Nanobody substitutions against a Flavobacterium c-type cytochrome

A glutamine directly after the Cys-X-X-Cys-His heme-attachment motif lies at the heart of this site on a c-type cytochrome from Flavobacterium sp. The binder is a 120-residue nanobody. Structures and outcomes here all come from computer prediction, and none has been confirmed by experiment.

Target sequence, possibly one domain of the protein: MKIIIAITFTILLISCKKETIKPQNSVPEIASFERGETLFQENNCVACHQPNNKVVGPSIEQMATIYKKENASLVNFLKAEAEPIVDPTQYETMKINLEITKVMSNVELKSLEIYILSFAK

Starting nanobody: EVQLVESGGGLVQAGGSLRLSCAASGFTISNDYLYWYRQAPGKEREWVAAIFPGGGTFYADSVKGRFTISRDNSKNTVYLQMNSLKPEDTAVYYCNVLRKIGRGRYRDYWGQGTQVTVSS

Folding the sequences together gives this model.
Amino acid sequence: MKIIIAITFTILLISCKKETIKPQNSVPEIASFERGETLFQENNCVACHQPNNKVVGPSIEQMATIYKKENASLVNFLKAEAEPIVDPTQYETMKINLEITKVMSNVELKSLEIYILSFAK
Amino acid sequence: EVQLVESGGGLVQAGGSLRLSCAASGFTISNDYLYWYRQAPGKEREWVAAIFPGGGTFYADSVKGRFTISRDNSKNTVYLQMNSLKPEDTAVYYCNVLRKIGRGRYRDYWGQGTQVTVSS
């Protein structure tokens, strides 16, 4: 009898559902400079943003300095929820990168903000 | 002493090719980010190409498909192969090395530049 294991199958379904109950890490996620640096490197952001030199996009130092001076939110910008304030003329070219950052968690975006703002003078 | 020395520039007809070299001394480039920039007269310096420690390559739209960046770690040298050159490629070309020297700390080094002139 090939398959009508409704009873046996039901038991297996119950076992699979128990696996959906493990949603949590034992340690809360915390935004950090180190996470931000890793995210910046893993997403190849330095290809367009050197610490002190403009590439396609502005330097990290320029972004950090302007966001601090304007008291603006990098997190909101990276969510695609704020207008460009550093180099609007490059925004059309660079905005595709927001497709990467706008799906990141708040912890990840805050980590990127911490990392980027650390370059401010 | 850290030095970057570009070579291979010159005068070439439109449609021609040149290969630029940047030889590094005083450090080993194997784990560094390597870039080419260029600056035309009266214009701001602009980025041209990059190659990452892991081998990924990136290009400005204006040179994509025509230029190729590569590295030879055994010769401590980065290259820019430039094909199908156009008059608008006329510029001084600079080698740039970005090195991570600590947590959140980077140091960049620049060559003196090599002139590329493309005549029509």

Numbering runs sequentially along each chain and follows no antibody scheme. The glutamine, Gln50, belongs to a target loop running from Asn44 to Val56, with a helical turn at Val46 and Ala47. Nearby target helices supply Phe33, Glu34, Glu37 and Phe119.

The starting nanobody meets Gln50 with Tyr35, Tyr37, Asn96 and Leu98. Its framework Trp47 covers the target's Val55 and Val56, while in CDR3, Lys100 forms a salt bridge with the target's Glu37 and Arg103 with Glu34. Every substitution below is made in the incumbent, the best nanobody so far, and judged against it.

The first design combines Tyr33 to Phe and Tyr35 to Leu in CDR1 with Tyr106 to Leu in CDR3, and it is a poorer predicted binder. In the incumbent, Tyr33 rests against the target's Val46, Tyr35 hydrogen bonds to the Val46 backbone, and Tyr106 lies against Pro51 and Phe119. Each substitution removes a hydroxyl, and two also remove a ring. The variant cannot be placed reliably, and the loss cannot be assigned to any one change.

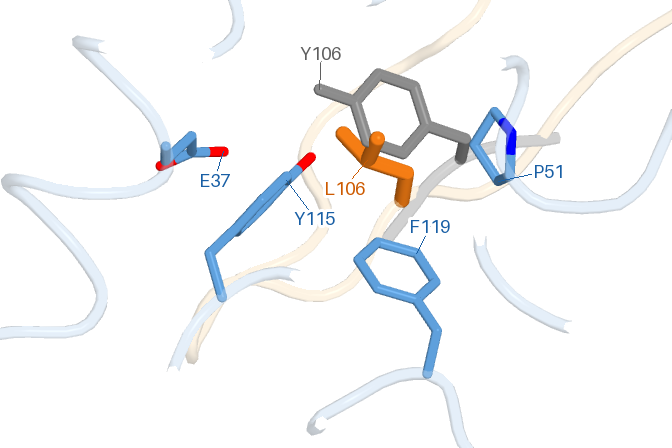
Tyr106 to Leu near the target's Pro51, Tyr115 and Phe119, with the old side chain gray, the new one orange and target residues blue. Here and below, any dashes link polar atoms that lie close in one sampled model; the text goes by what most predictions agree on, which may be fewer bonds.

Tyr35 to His, by itself, also gives a poorer predicted binder. Besides bonding to the target's Val46 backbone, the tyrosine leans on Gln50. Histidine is aromatic and polar but shorter, so it may fail to reproduce that bond, although no trustworthy pose is available to check.

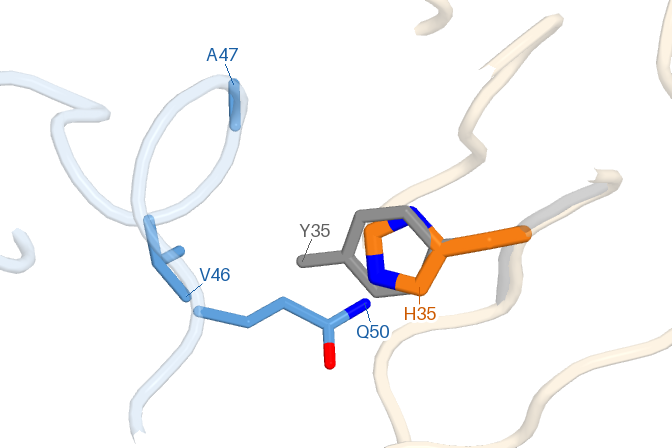
Tyr35 to His, overlaid on the incumbent's pose, with the target's Val46, Ala47 and Gln50.

With Leu98 to Phe in CDR3, the nanobody is a poorer predicted binder. The leucine fits against the target's Gln50 and Pro51. The variant's placement is uncertain, but a broad, rigid ring plausibly suits this spot less well than a branched aliphatic chain.

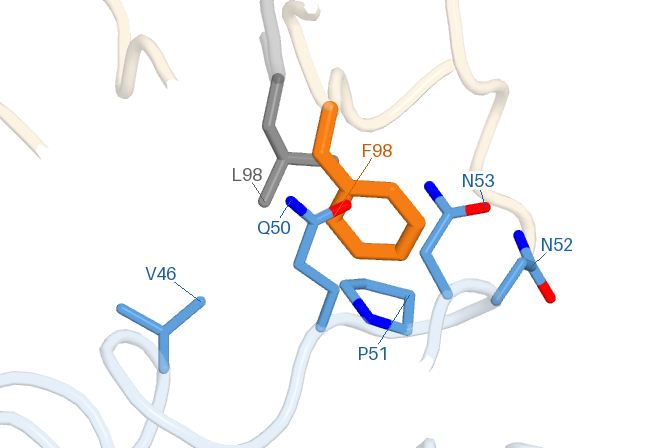
Leu98 to Phe, overlaid on the incumbent's pose, beside the target's Gln50, Pro51 and neighbors.

Tyr106 to Val makes a poorer predicted binder, with no dependable pose. The tyrosine spreads its ring over the target's Pro51 and Phe119 and hydrogen bonds to Tyr115. Valine stays hydrophobic but probably lacks the reach, and it has no hydroxyl.

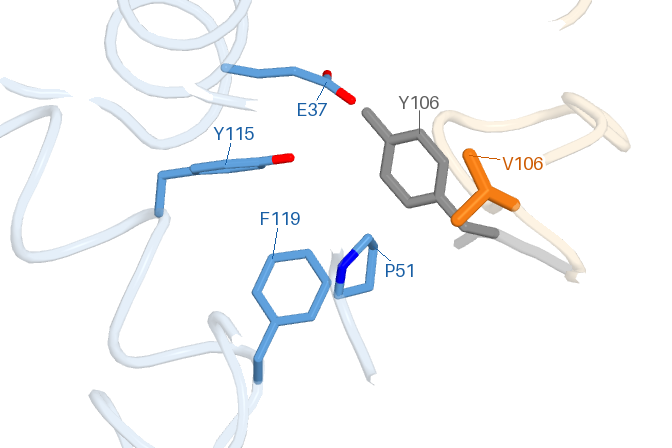
Tyr106 to Val, overlaid on the incumbent's pose, near the target's Pro51, Tyr115 and Phe119.

Back in CDR1, Tyr35 to Lys yields a poorer predicted binder. Lysine could donate a hydrogen bond to the target's Val46 backbone, but it brings a flexible, charged chain among the uncharged Val46, Ala47 and Gln50. That cost is an inference, since the model settles on no clear arrangement.

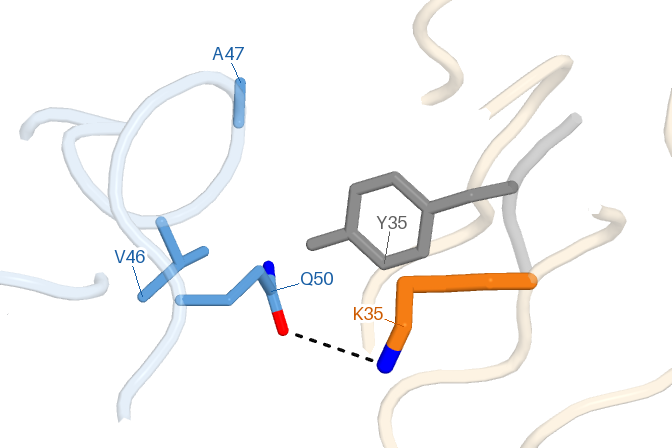
Tyr35 to Lys beside the target's Val46, Ala47 and Gln50.

The design carrying Leu98 to His is a poorer predicted binder and cannot be positioned with confidence. Like phenylalanine, histidine replaces the leucine against the target's Gln50 and Pro51 with a flat ring. Polar and nonpolar rings both lose here, which suggests that shape matters.

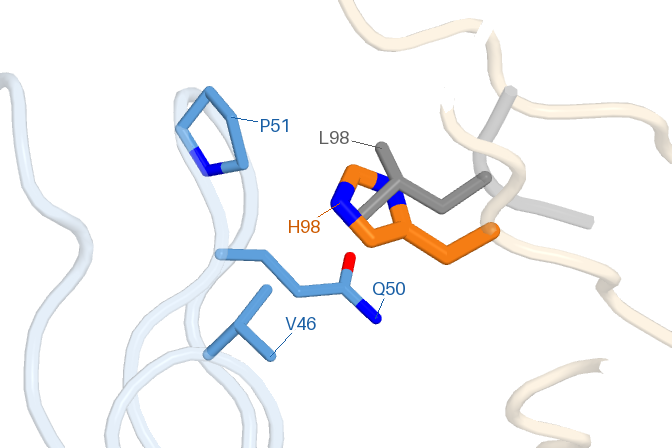
Leu98 to His next to the target's Val46, Gln50 and Pro51.

Asn96 to Gly, at the base of CDR3, produces a poorer predicted binder. The asparagine hydrogen bonds to the target's Gln50, whereas glycine offers no side chain and loosens the backbone. Either could matter, and the pose is too uncertain to separate them.

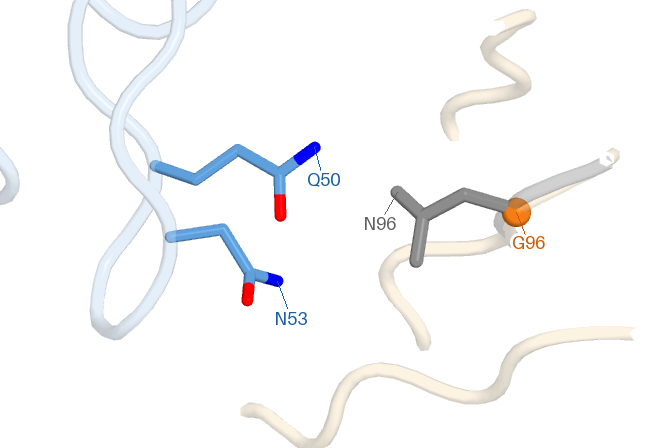
Asn96 to Gly, overlaid on the incumbent's pose, with the target's Gln50 and Asn53.

Further along CDR3, Gly104 to Tyr gives a poorer predicted binder. The glycine only grazes the target's Phe33, Glu37 and Phe119. No reliable pose emerges for the tyrosine, which may crowd these helices or disturb a turn that depends on glycine's flexibility.

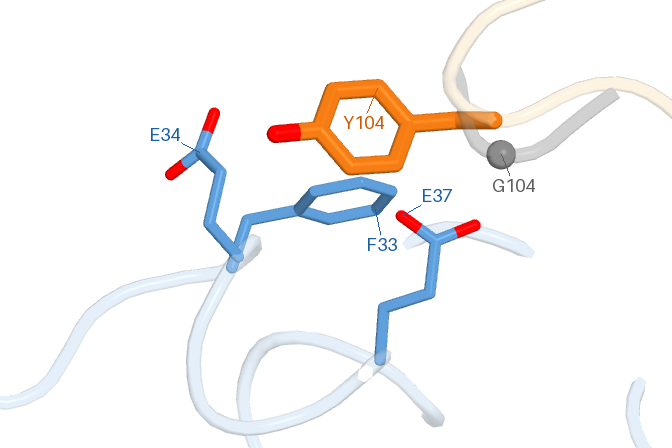
Gly104 to Tyr, overlaid on the incumbent's pose, near the target's Phe33, Glu34 and Glu37.

Phe58 to Tyr in CDR2 leaves an equally good predicted binder, within the uncertainty, and the incumbent stays. Phenylalanine sits against the target's Asn44 and Ala47, while tyrosine just brushes Asn44. The hydroxyl finds no partner, and the reduced contact seems to cost little.

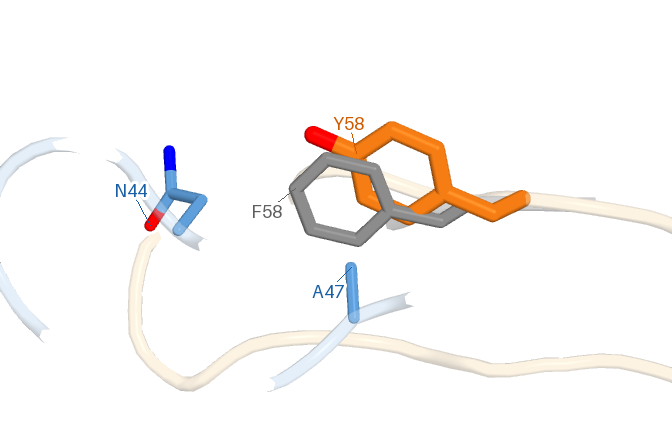
Phe58 to Tyr beside the target's Asn44 and Ala47.

Phe52 to Ile, also in CDR2, makes a better predicted binder. The phenylalanine contacts the target's Asn44, Val46 and Ala47, and isoleucine keeps Asn44 and Ala47 but gives up Val46. The contacts alone do not explain the gain, though a compact hydrophobic chain may sit more easily against this helical turn. The Ile52 design becomes the incumbent.

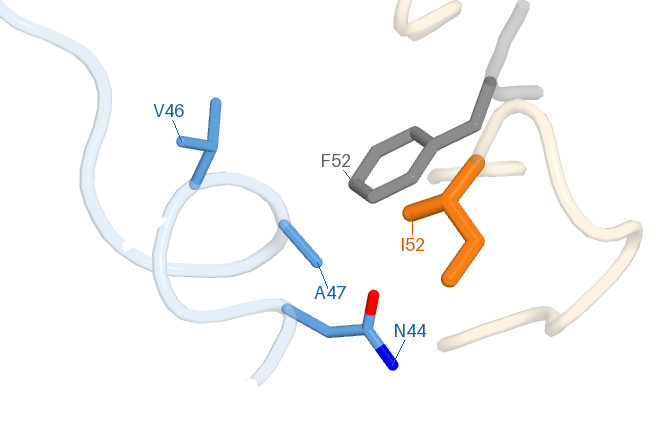
Phe52 to Ile with the target's Asn44, Val46 and Ala47.

On this background, Tyr35 to Ser is a far poorer predicted binder. The incumbent's tyrosine still bonds to the target's Val46 backbone and now lies against both Gln50 and Val55. Serine retains a hydroxyl but is presumably too short to engage these residues, and the variant has no convincing placement.

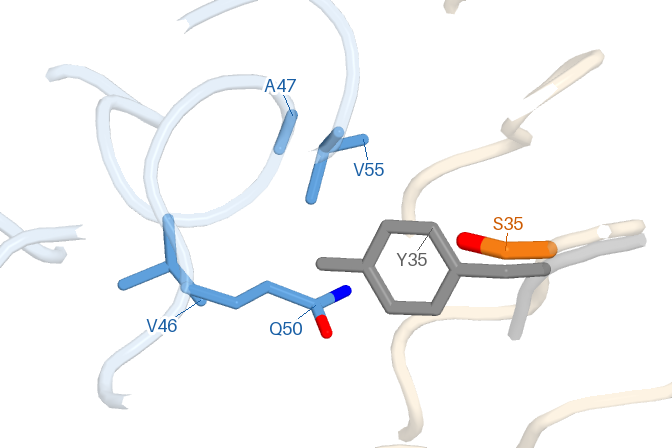
Tyr35 to Ser near the target's Val46, Gln50 and Val55.

A far poorer predicted binder also results from Tyr106 to Glu. In this incumbent the tyrosine hydrogen bonds to the target's Gln41 and covers Pro51. Glutamate trades the ring for a negative charge near a nonpolar patch and the acidic Glu37. The pose is unresolved, but together with valine the result suggests that this position needs a large aromatic surface.

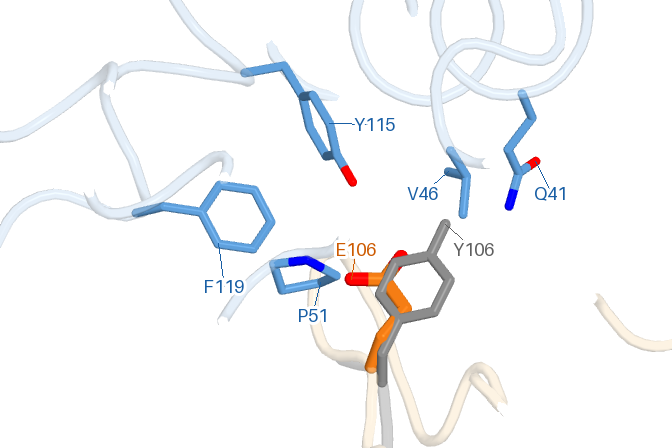
Tyr106 to Glu near the target's Gln41, Pro51 and Phe119.

Ile52 to Ser gives a poorer predicted binder. Where isoleucine nestles against the target's Asn44 and Ala47, serine makes only glancing contact with Asn44. The binder's Tyr33 picks up Ala47 and hydrogen bonds to Asn44 and the Gln41 backbone, but Leu98 leaves Gln50 and the Gly104 backbone loses its bond to Glu37. Some hydrophobic bulk at position 52 appears to help seat the wider interface.

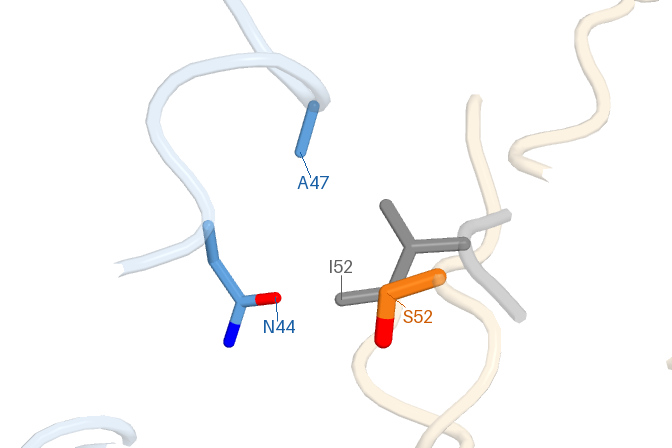
Ile52 to Ser beside the target's Asn44 and Ala47.

With Tyr35 to Asn, the nanobody is a better predicted binder. The tyrosine's contacts with the target's Val46 backbone and Val55 disappear, asparagine hydrogen bonds to Gln50, and the pose shifts. The binder's Tyr33 gains Gln50 and Pro51, Ile52 moves from Asn44 and Ala47 onto Val46, and Tyr37 releases its bond to Gln50.

The tyrosine is therefore replaceable. A neutral amide can both donate and accept hydrogen bonds, and its length may suit Gln50 in a way that serine, histidine and lysine do not, although the last two were tested before Ile52 was present. The Asn35 design takes over as incumbent.

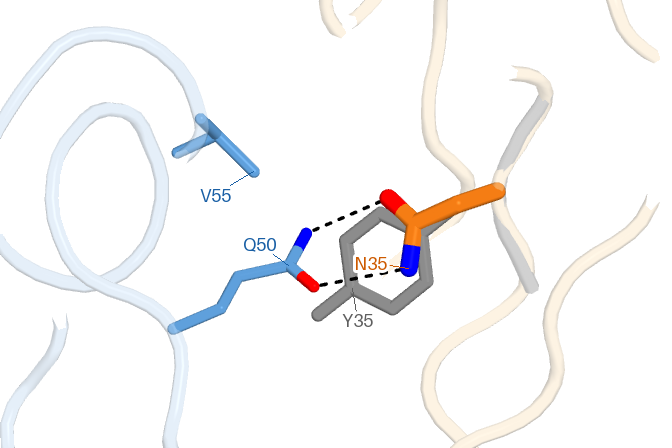
Tyr35 to Asn with the target's Gln50 and Val55, the previous binder overlaid on the new pose.

Gly55 to Asp in CDR2, together with Asn96 to Leu and Asp108 to Gln in CDR3, makes a better predicted binder. Binder position 55 has no lasting target contact before or after. Asn96 by now only skims the target's Asn53, and leucine presses against it. Asp108 hydrogen bonds to Asn53, whereas glutamine lies along Asn52 and bonds to both its side chain and backbone. The binder's Tyr37 gains a bond to Asn53, and Leu98 shifts from Asn52 to Asn53.

A closer fit around these asparagines is a plausible cause, but no substitution is tested separately. All three pass into the new incumbent.

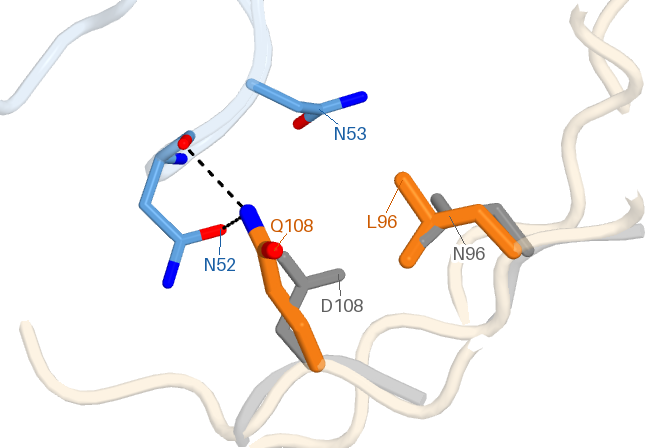
Asp108 to Gln and Asn96 to Leu beside the target's Asn52 and Asn53.

Combining Ser30 to Asp in CDR1, Pro53 to Leu in CDR2 and Gly102 to Pro in CDR3 yields a far poorer predicted binder, with no credible pose. None of the original residues holds a steady contact with the target, so lost contacts do not explain it. Removing one proline and adding another could reshape the loops, but the responsible change is unknown.

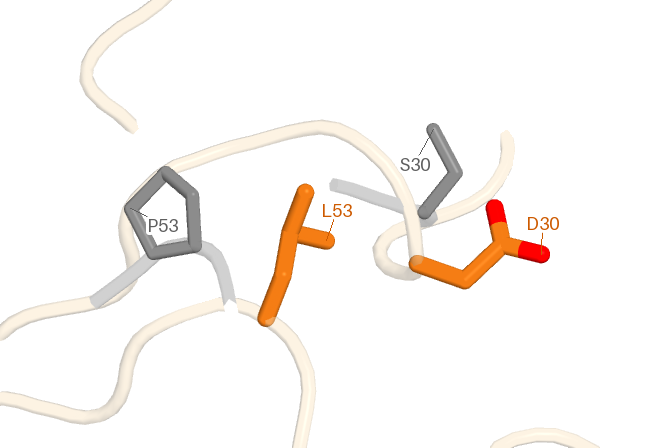
Pro53 to Leu and Ser30 to Asp, overlaid on the incumbent's pose, with no target residue near enough to draw.

Gly104 to Leu is a poorer predicted binder. Leucine turns the glycine's faint contact with the target's Phe33, Ser118 and Phe119 into real packing. However, the binder's Lys100 loses its salt bridge to Glu37, and Tyr106 comes off Phe119. As may be the case with tyrosine, added bulk here seems to displace more useful neighbors.

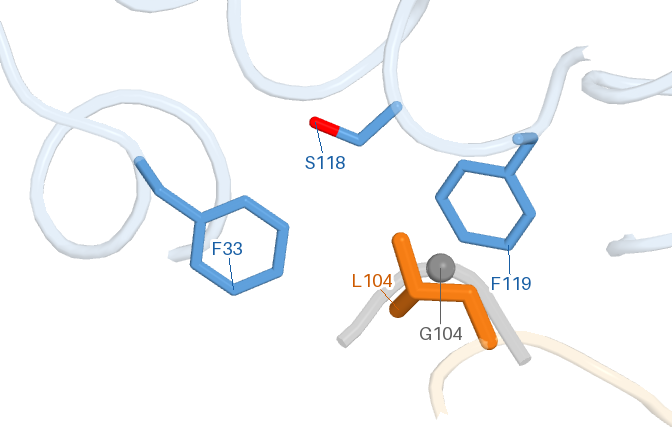
Gly104 to Leu against the target's Phe33, Ser118 and Phe119.

Pro53 to Leu and Gly56 to Ile in CDR2, with Arg99 to Glu in CDR3, give about as good a predicted binder as the incumbent, which is kept. Leu53 reaches the target's Gln41, a contact that proline lacks, while binder positions 56 and 99 make no persistent contact either way. Leu53 is tolerated in this company, so it is unlikely to explain the earlier large loss by itself.

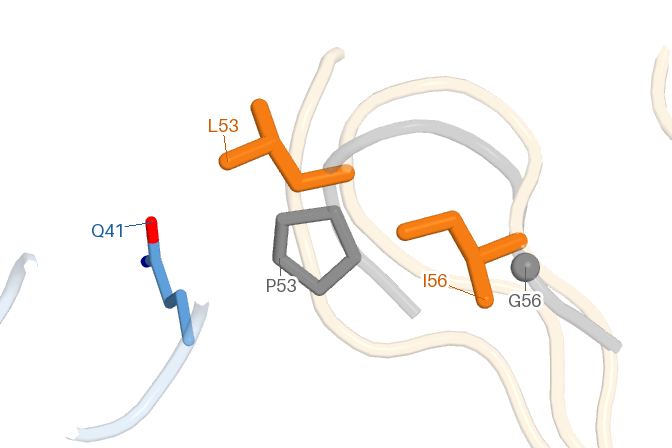
Pro53 to Leu and Gly56 to Ile, with the target's Gln41.

The best design overall carries Tyr35 to Asn, Phe52 to Ile, Gly55 to Asp, Asn96 to Leu and Asp108 to Gln. It is a far better predicted binder than the start, although its modelled interface is only moderately confident.

Final nanobody: EVQLVESGGGLVQAGGSLRLSCAASGFTISNDYLNWYRQAPGKEREWVAAIIPGDGTFYADSVKGRFTISRDNSKNTVYLQMNSLKPEDTAVYYCLVLRKIGRGRYRQYWGQGTQVTVSS

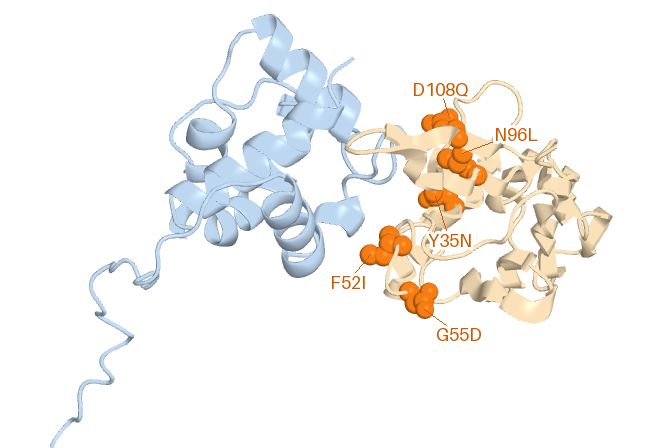
The final complex, with the target pale blue, the binder pale orange and side chains that differ from the start as orange spheres.

For this target, the predictions favor a close fit along the stretch from Val46 to Val56. Binder position 35 does best with asparagine bonding to Gln50, position 52 with a medium-sized hydrophobic residue against Val46, and position 98 with leucine against Pro51. Leu96 and Gln108 suit the target's Asn53 and Asn52, though they are supported only as a group with Asp55. Position 58 accepts phenylalanine or tyrosine. The binder's Tyr33, Tyr37 and Trp47 also line this stretch but are never varied alone.

Toward the helices, the predictions favor tyrosine at binder position 106, over the target's Pro51 and Phe119, and glycine at 104. The untested Lys100 and Arg103 supply positive charge to the target's Glu37 and Glu34. They disfavor rings at binder position 98, bulk at 104, valine or glutamate at 106, glycine at 96, serine at 52, and serine, histidine or lysine at 35.